# Side-chain replacements in an antibody Fv modelled against a cytochrome c domain

Target, a cytochrome c domain-containing protein from Pseudomonadota: MRPLLALLAMIALPALAEDKNGAEVYESTCKECHGDGKLNAPRLGDSKRWGGLVREGLNELVPTALRGIRQMPAKGGNPALSDLEVARGVIFMANAGGGKFSEPTPADIARWRKKADASKKK

Starting Fv: VH: EVQLVESGGGLVQPGGSLRLSCAASGFTLSNYFMHWVRQAPGKGLEWVASIYINPGYTSYADSVKGRFTISADTSKNTAYLQMNSLRAEDTAVYYCARLDFGGGRSGRKLRGLAYWGQGTLVTVSS VL: DIQMTQSPSSLSASVGDRVTITCRASQSISDYLAWYQQKPGKAPKLLIYSASSLQSGVPSRFSGSRSGTDFTLTISSLQPEDFATYYCQQSVGKYTFGQGTKVEIK

The site comprised a helical stretch from G22 to G35, a loop carrying R43, L44 and G45, and a helix bearing R88, I91, F92 and A96. Binder residues are marked VH or VL and numbered sequentially along each chain; unmarked residues are the target's. All structures and effects came from computed models, and none was measured.

## VH F101L + VH L110V

In the starting design, the initial running best, VH F101 lay against A23, E24 and E27, and VH L110 against A23, E27 and F92. With both replacements in place, the target was predicted to be engaged less well.

The leucine kept its neighbours and gained a backbone hydrogen bond to N21, but the valine only grazed A23 and E27 and lost F92. Smaller side chains probably covered this helix less completely.

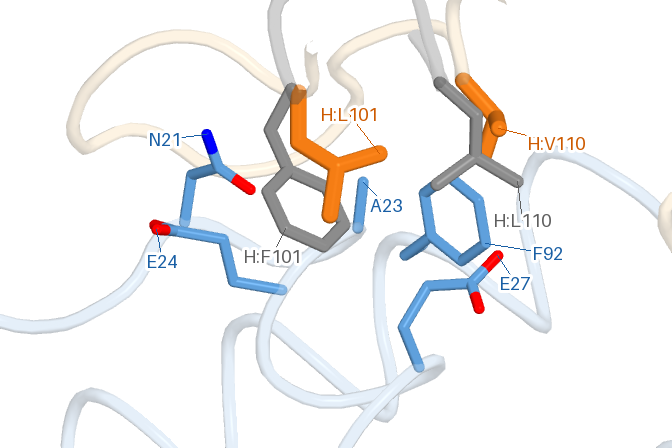
VH F101L + VH L110V near A23, E24, E27 and F92, with old side chains gray, new ones orange and target residues blue. Each close-up shows one of several predicted models, with close polar atoms joined by dashes; only those that persist from model to model count as bonds in the text.

## VL Y32I + VL V92T

VL Y32 touched L44, F92 and A96, while VL V92 touched L44 and hydrogen-bonded to Y26 through its backbone. Benchmarked against the running best, the variant ranked higher for predicted binding and was carried forward.

The isoleucine retained only L44, the threonine preserved both of the valine's contacts, and VL S30 settled against A96. A compact residue at VL 32 may have let its loop sit closer, although neither replacement was tested alone.

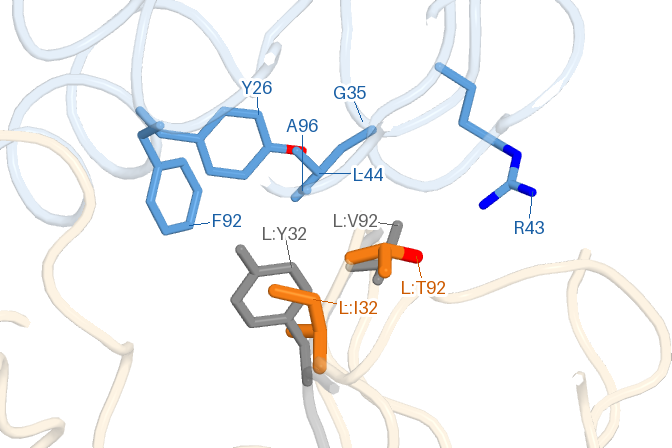
VL Y32I + VL V92T with Y26, L44, F92 and A96.

## VH Y52L + VL S28M

VH Y52 rested on K20 and S28 and hydrogen-bonded to E24; VL S28 bonded to R43 and the G45 backbone. One would expect this variant to bind more weakly than the running best.

Both new residues made only marginal contact, and VL S30 lost its hold on A96. Removing two hydroxyl groups, along with the hydrogen bonds at both positions, was the likely cost.

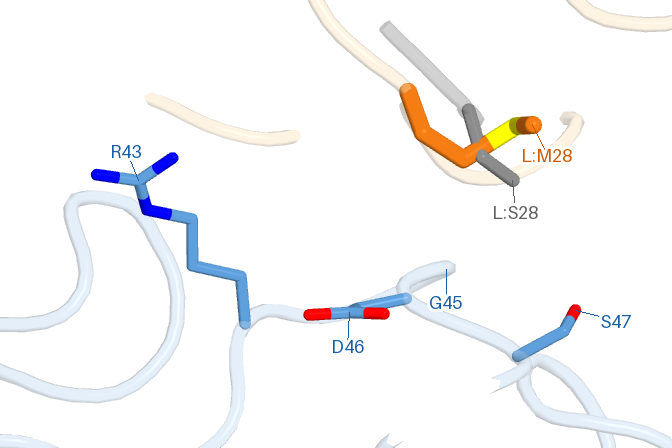
VL S28M beside R43 and G45.

## VH F33K + VH R105V

VH F33 lay on E27 and S28, and VH R105 on E103. With these replacements, the binder likely ranked above the running best, and both were retained.

The lysine formed a salt bridge with E27 and a hydrogen bond to its backbone, despite the like charge of K31 nearby. The valine rested against R88. Pairing the glutamate and withdrawing a positive charge from the vicinity of R88 could each have helped.

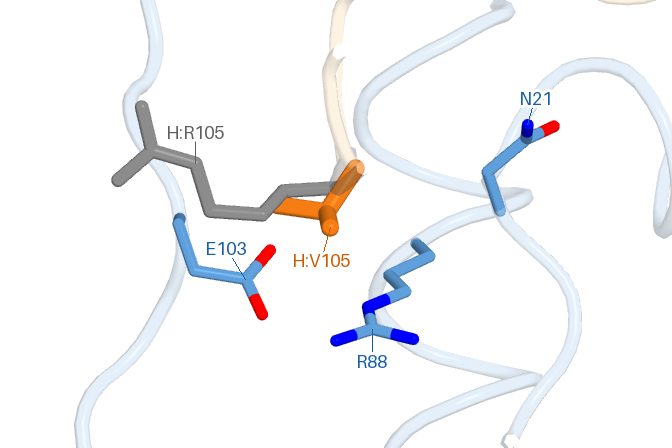
VH R105V near R88 and E103.

## VH N54Q + VH L110V

VH N54 only brushed S28, whereas VH L110 contacted A23, E27 and F92. The modelled consequence of this pair was poorer binding than the running best.

The glutamine remained peripheral, the valine scarcely reached the leucine's three partners, and VL S30 lost A96. Both variants containing VH L110V had thus fared worse, suggesting that valine was too short to bridge the two helices.

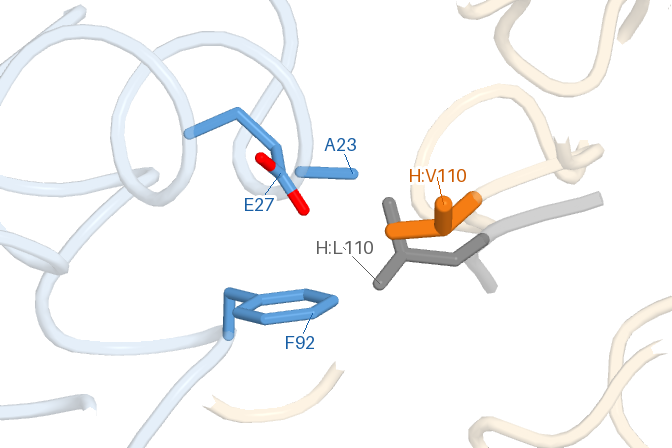
VH L110V facing A23, E27 and F92.

## VH K33F + VL G93S

VH K33 held the salt bridge to E27, and the backbone of VL G93 bonded to K31. With phenylalanine restored and serine introduced, predicted engagement was worse than for the running best.

The phenylalanine touched only S28. The serine contacted G35 and hydrogen-bonded to D36, but the bond to K31 disappeared. The new contacts apparently did not repay the loss of the E27 and K31 interactions.

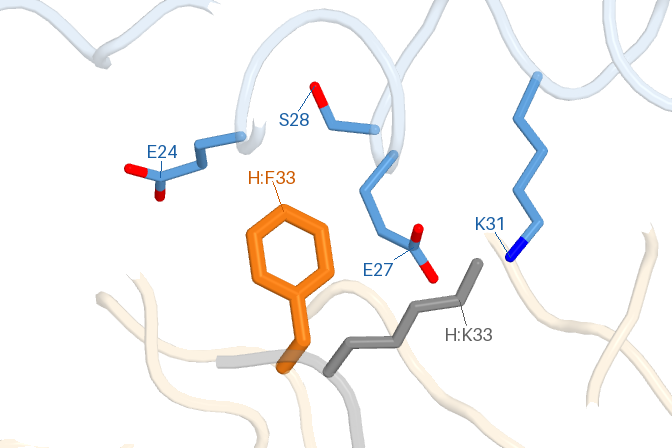
VH K33F with E27, S28 and K31.

## VL S28Q + VL I32W

VL S28 hydrogen-bonded to R43 and G45, and VL I32 leaned on L44. Against the running best, the variant ranked lower for predicted binding.

The glutamine kept the backbone bond to R43 but lost G45. The tryptophan reached L44, F92 and A96, as the original tyrosine had, while VL S30 no longer sat against A96. A large ring here may have competed with the serine for space.

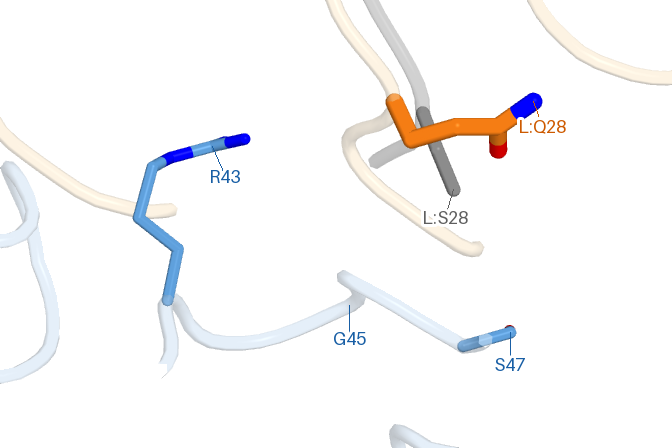
VL S28Q near R43 and G45.

## VH N54T + VL G93R

VH N54 had little contact beyond grazing S28, and VL G93 made its backbone bond to K31. This variant would be expected to bind far more weakly than the running best.

No reliable binding arrangement emerged, so new contacts could not be assigned. A bulky cation near K31 and R43 might have been poorly accommodated, but the threonine could also have contributed.

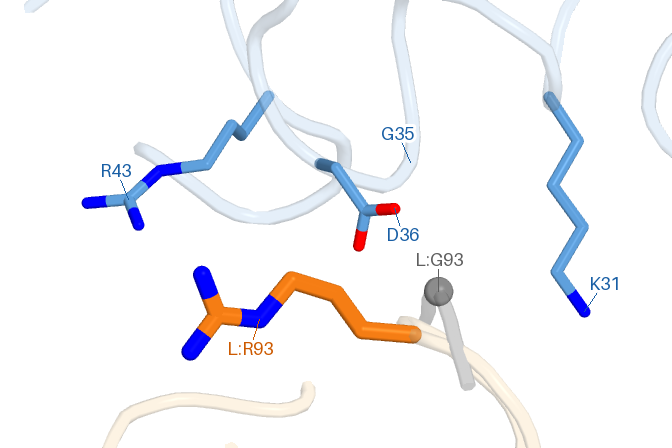
VL G93R with K31, G35, D36 and R43.

## VH G107E + VL G93T

VH G107 had no consistent target contact, while VL G93 bonded to K31. With these replacements, the binder likely ranked below the running best.

The glutamate barely reached N21 and F92. The threonine lay against G35 and D36 and bonded to the G35 backbone, giving up K31. As with serine, a side chain here may have shifted a loop that fitted better with glycine.

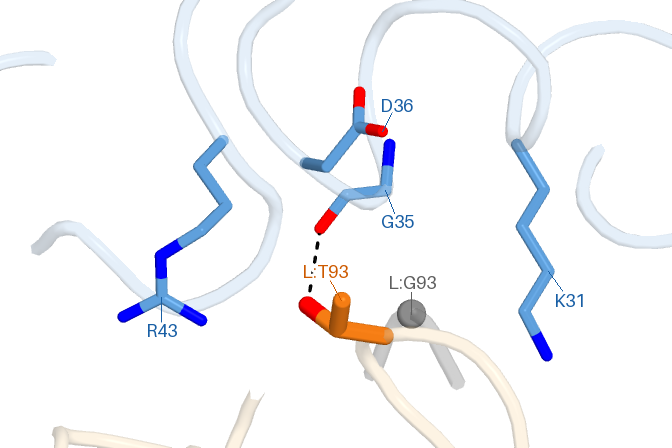
VL G93T beside K31, G35 and D36.

## VH K33R + VL Y95L

VH K33 paired with E27, and VL Y95 hydrogen-bonded to E27 and K31. Predicted binding improved, and the variant became the running best.

The arginine preserved the salt bridge and the bond to the E27 backbone, while the leucine only skimmed K31. A guanidinium group may suit the glutamate better, but the contacts did not explain the gain, since the tyrosine's hydrogen bonds were lost.

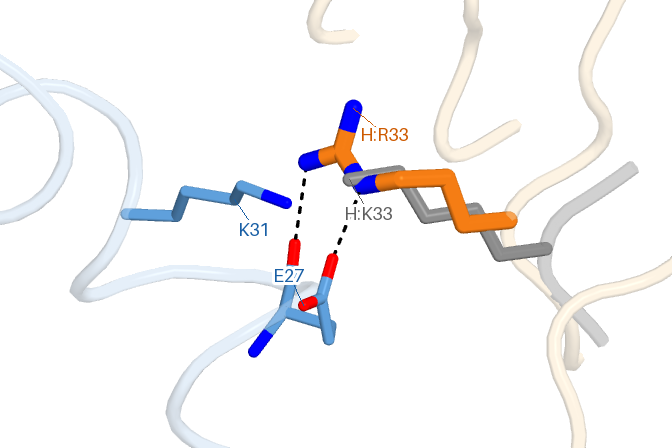
VH K33R with E27 and K31.

## VL S30V + VL G93H

VL S30 touched A96 and hydrogen-bonded to its backbone; VL G93 still bonded to K31. With both replaced, the target was engaged less well in the model than by the running best.

The valine touched A96 but, lacking a hydroxyl, lost the bond. The histidine kept the K31 bond and added G35 and D36. Loss of the K31 bond therefore could not explain every decline involving VL 93; here the missing serine hydroxyl or the added bulk may have mattered.

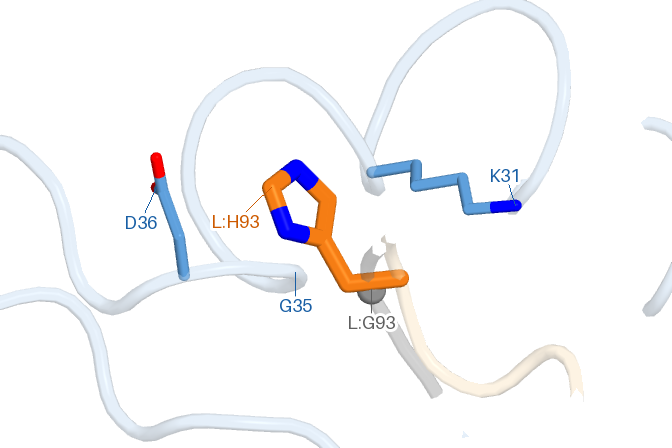
VL G93H near K31, G35 and D36.

## VH F101V + VL S91K

VH F101 covered A23, E24 and E27, and VL S91 lightly touched E27 and K31. Benchmarked against the running best, the variant ranked far lower for predicted binding.

The complex could not be modelled with confidence. Valine would offer the helix much less surface, and lysine could have crowded another positive charge near K31 and VH R33, but both explanations remained conjectural.

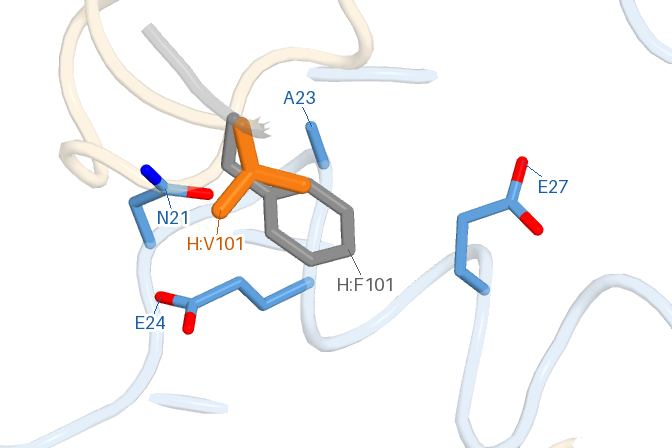
VH F101V near A23, E24 and E27, with the variant laid onto the earlier design's pose.

## VH L110M + VL S91T

VH L110 spanned A23, E27 and F92, while VL S91 sat at the fringe of E27 and K31. One would expect much weaker binding from this variant than from the running best.

Again, no dependable placement was obtained, leaving no contacts to explain the result. Such a large effect from two conservative replacements suggested tight shape requirements at one or both positions.

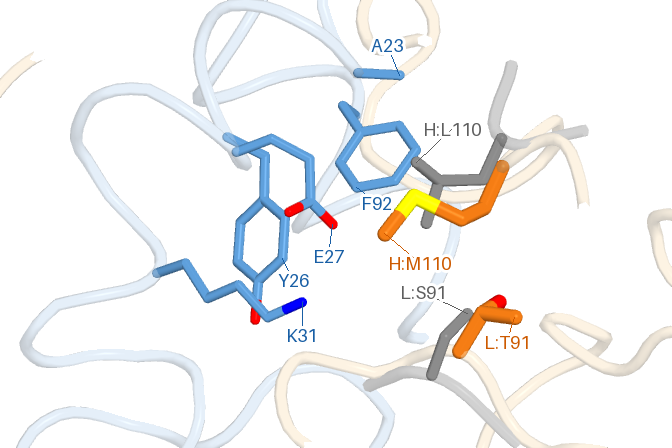
VH L110M + VL S91T with A23, E27, K31 and F92, the variant laid onto the earlier design's pose.

## VH R33Y + VH L99F

VH R33 formed the salt bridge with E27, against which VH L99 also rested. With two aromatic residues instead, the binder likely ranked far below the running best.

The tyrosine touched E27 without pairing its charge, and the phenylalanine hardly reached it. VH V105 also lost its backbone bond to G22. Together with the earlier VH 33 variants, this suggested that E27 favored a cation over a ring.

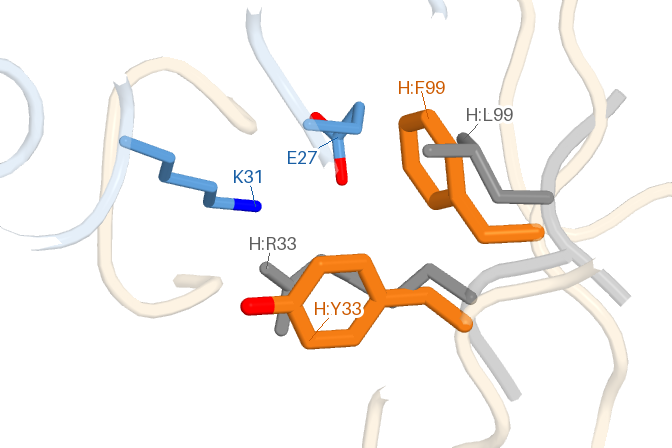
VH R33Y + VH L99F beside E27 and K31.

## VH V105I + VH S106R

VH V105 touched R88 and E103 and shared a backbone hydrogen bond with G22; VH S106 lay on I91. Predicted binding held at about the same level, and the running best was unchanged.

The isoleucine now touched E18 and the arginine E103. This part of the loop appeared able to trade one set of contacts for another at little cost.

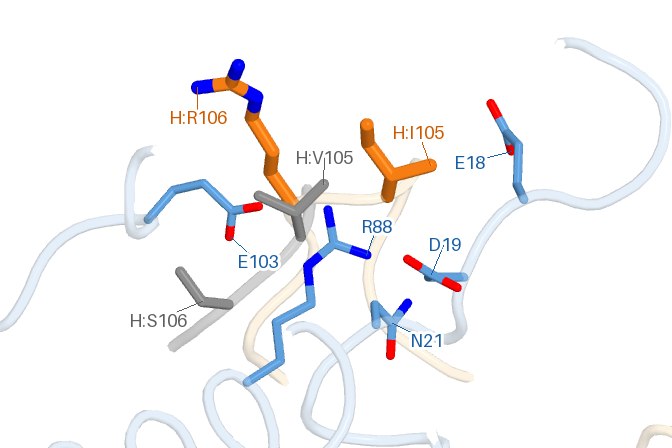
VH V105I + VH S106R with E18, R88 and E103, the old binder laid onto the new pose.

## VH F101M + VL I29L

VH F101 contacted A23, E24 and E27, whereas VL I29 only grazed G45. With these replacements in place, predicted engagement was far poorer than for the running best.

The methionine lost A23. The leucine still grazed G45, but the flanking VL S28 and VL S30 lost their hydrogen bonds to R43, G45 and A96. VL I29 may therefore have shaped the loop for its neighbours, although loss of the aromatic ring could also have counted.

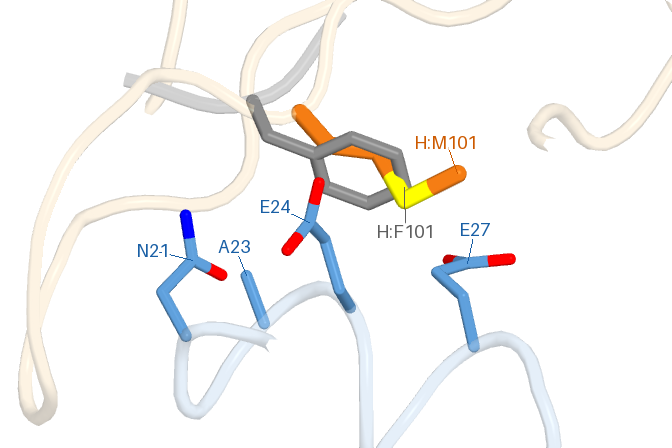
VH F101M near A23, E24 and E27.

## VH G107Y + VL T92S

VH G107 lay in faint contact with I91, F92 and N95, and VL T92 touched L44 and bonded through its backbone to Y26. Relative to the running best, the variant ranked far lower for predicted binding.

The serine kept these contacts and added hydrogen bonds to R43 and the L44 backbone. The tyrosine found no stable partner, while VH V105 lost G22 and E103 and VH S106 lost I91. Replacing the glycine probably distorted CDR-H3, outweighing any benefit from the added bonds.

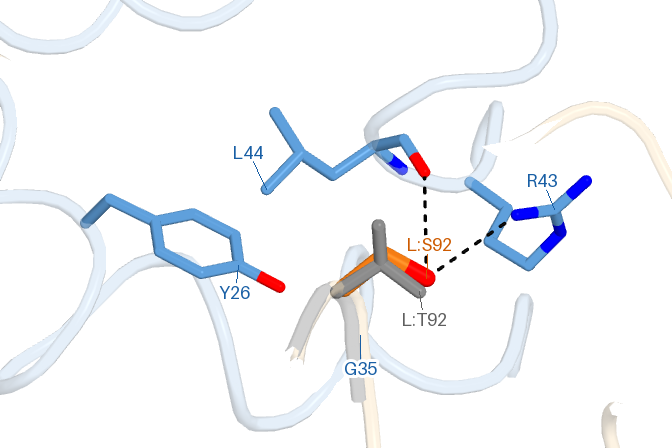
VL T92S with Y26, R43 and L44.

## The final design

The best design overall carried VH F33R + VH R105V + VL Y32I + VL V92T + VL Y95L. It was predicted to bind far better than the starting Fv, with moderate confidence in the modelled interface.

Final sequence: VH: EVQLVESGGGLVQPGGSLRLSCAASGFTLSNYRMHWVRQAPGKGLEWVASIYINPGYTSYADSVKGRFTISADTSKNTAYLQMNSLRAEDTAVYYCARLDFGGGVSGRKLRGLAYWGQGTLVTVSS VL: DIQMTQSPSSLSASVGDRVTITCRASQSISDILAWYQQKPGKAPKLLIYSASSLQSGVPSRFSGSRSGTDFTLTISSLQPEDFATYYCQQSTGKLTFGQGTKVEIK

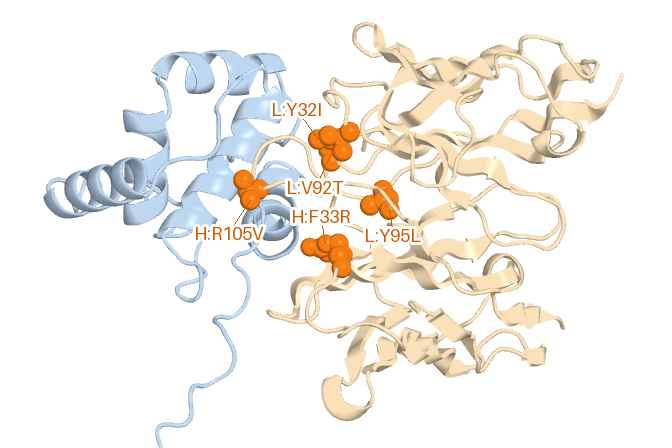
The whole final complex, with the target pale blue, the binder pale orange and side chains that differ from the start as orange spheres.

## What the predictions favored for this target

Every variant carried two replacements, so individual preferences remained inferences. Around E27, the predictions favored arginine or lysine at VH 33, supported by leucine at VH 99 and VH 110 and phenylalanine at VH 101. At the R43–G45 loop and A96, they favored hydrogen-bonding serines at VL 28 and VL 30, with VL I29 between them and compact VL I32 and VL T92 against L44. VH Y52 was best kept, whereas VH 105 and VH 106 appeared more tolerant.

The predictions argued against aromatic residues at VH 33 and VL 32, smaller or more flexible side chains at VH 101 and VH 110, enlargement of VL S91, and replacement of the glycines at VL 93 and VH 107. Added contacts alone did not ensure better predicted binding, particularly when neighbouring residues lost theirs.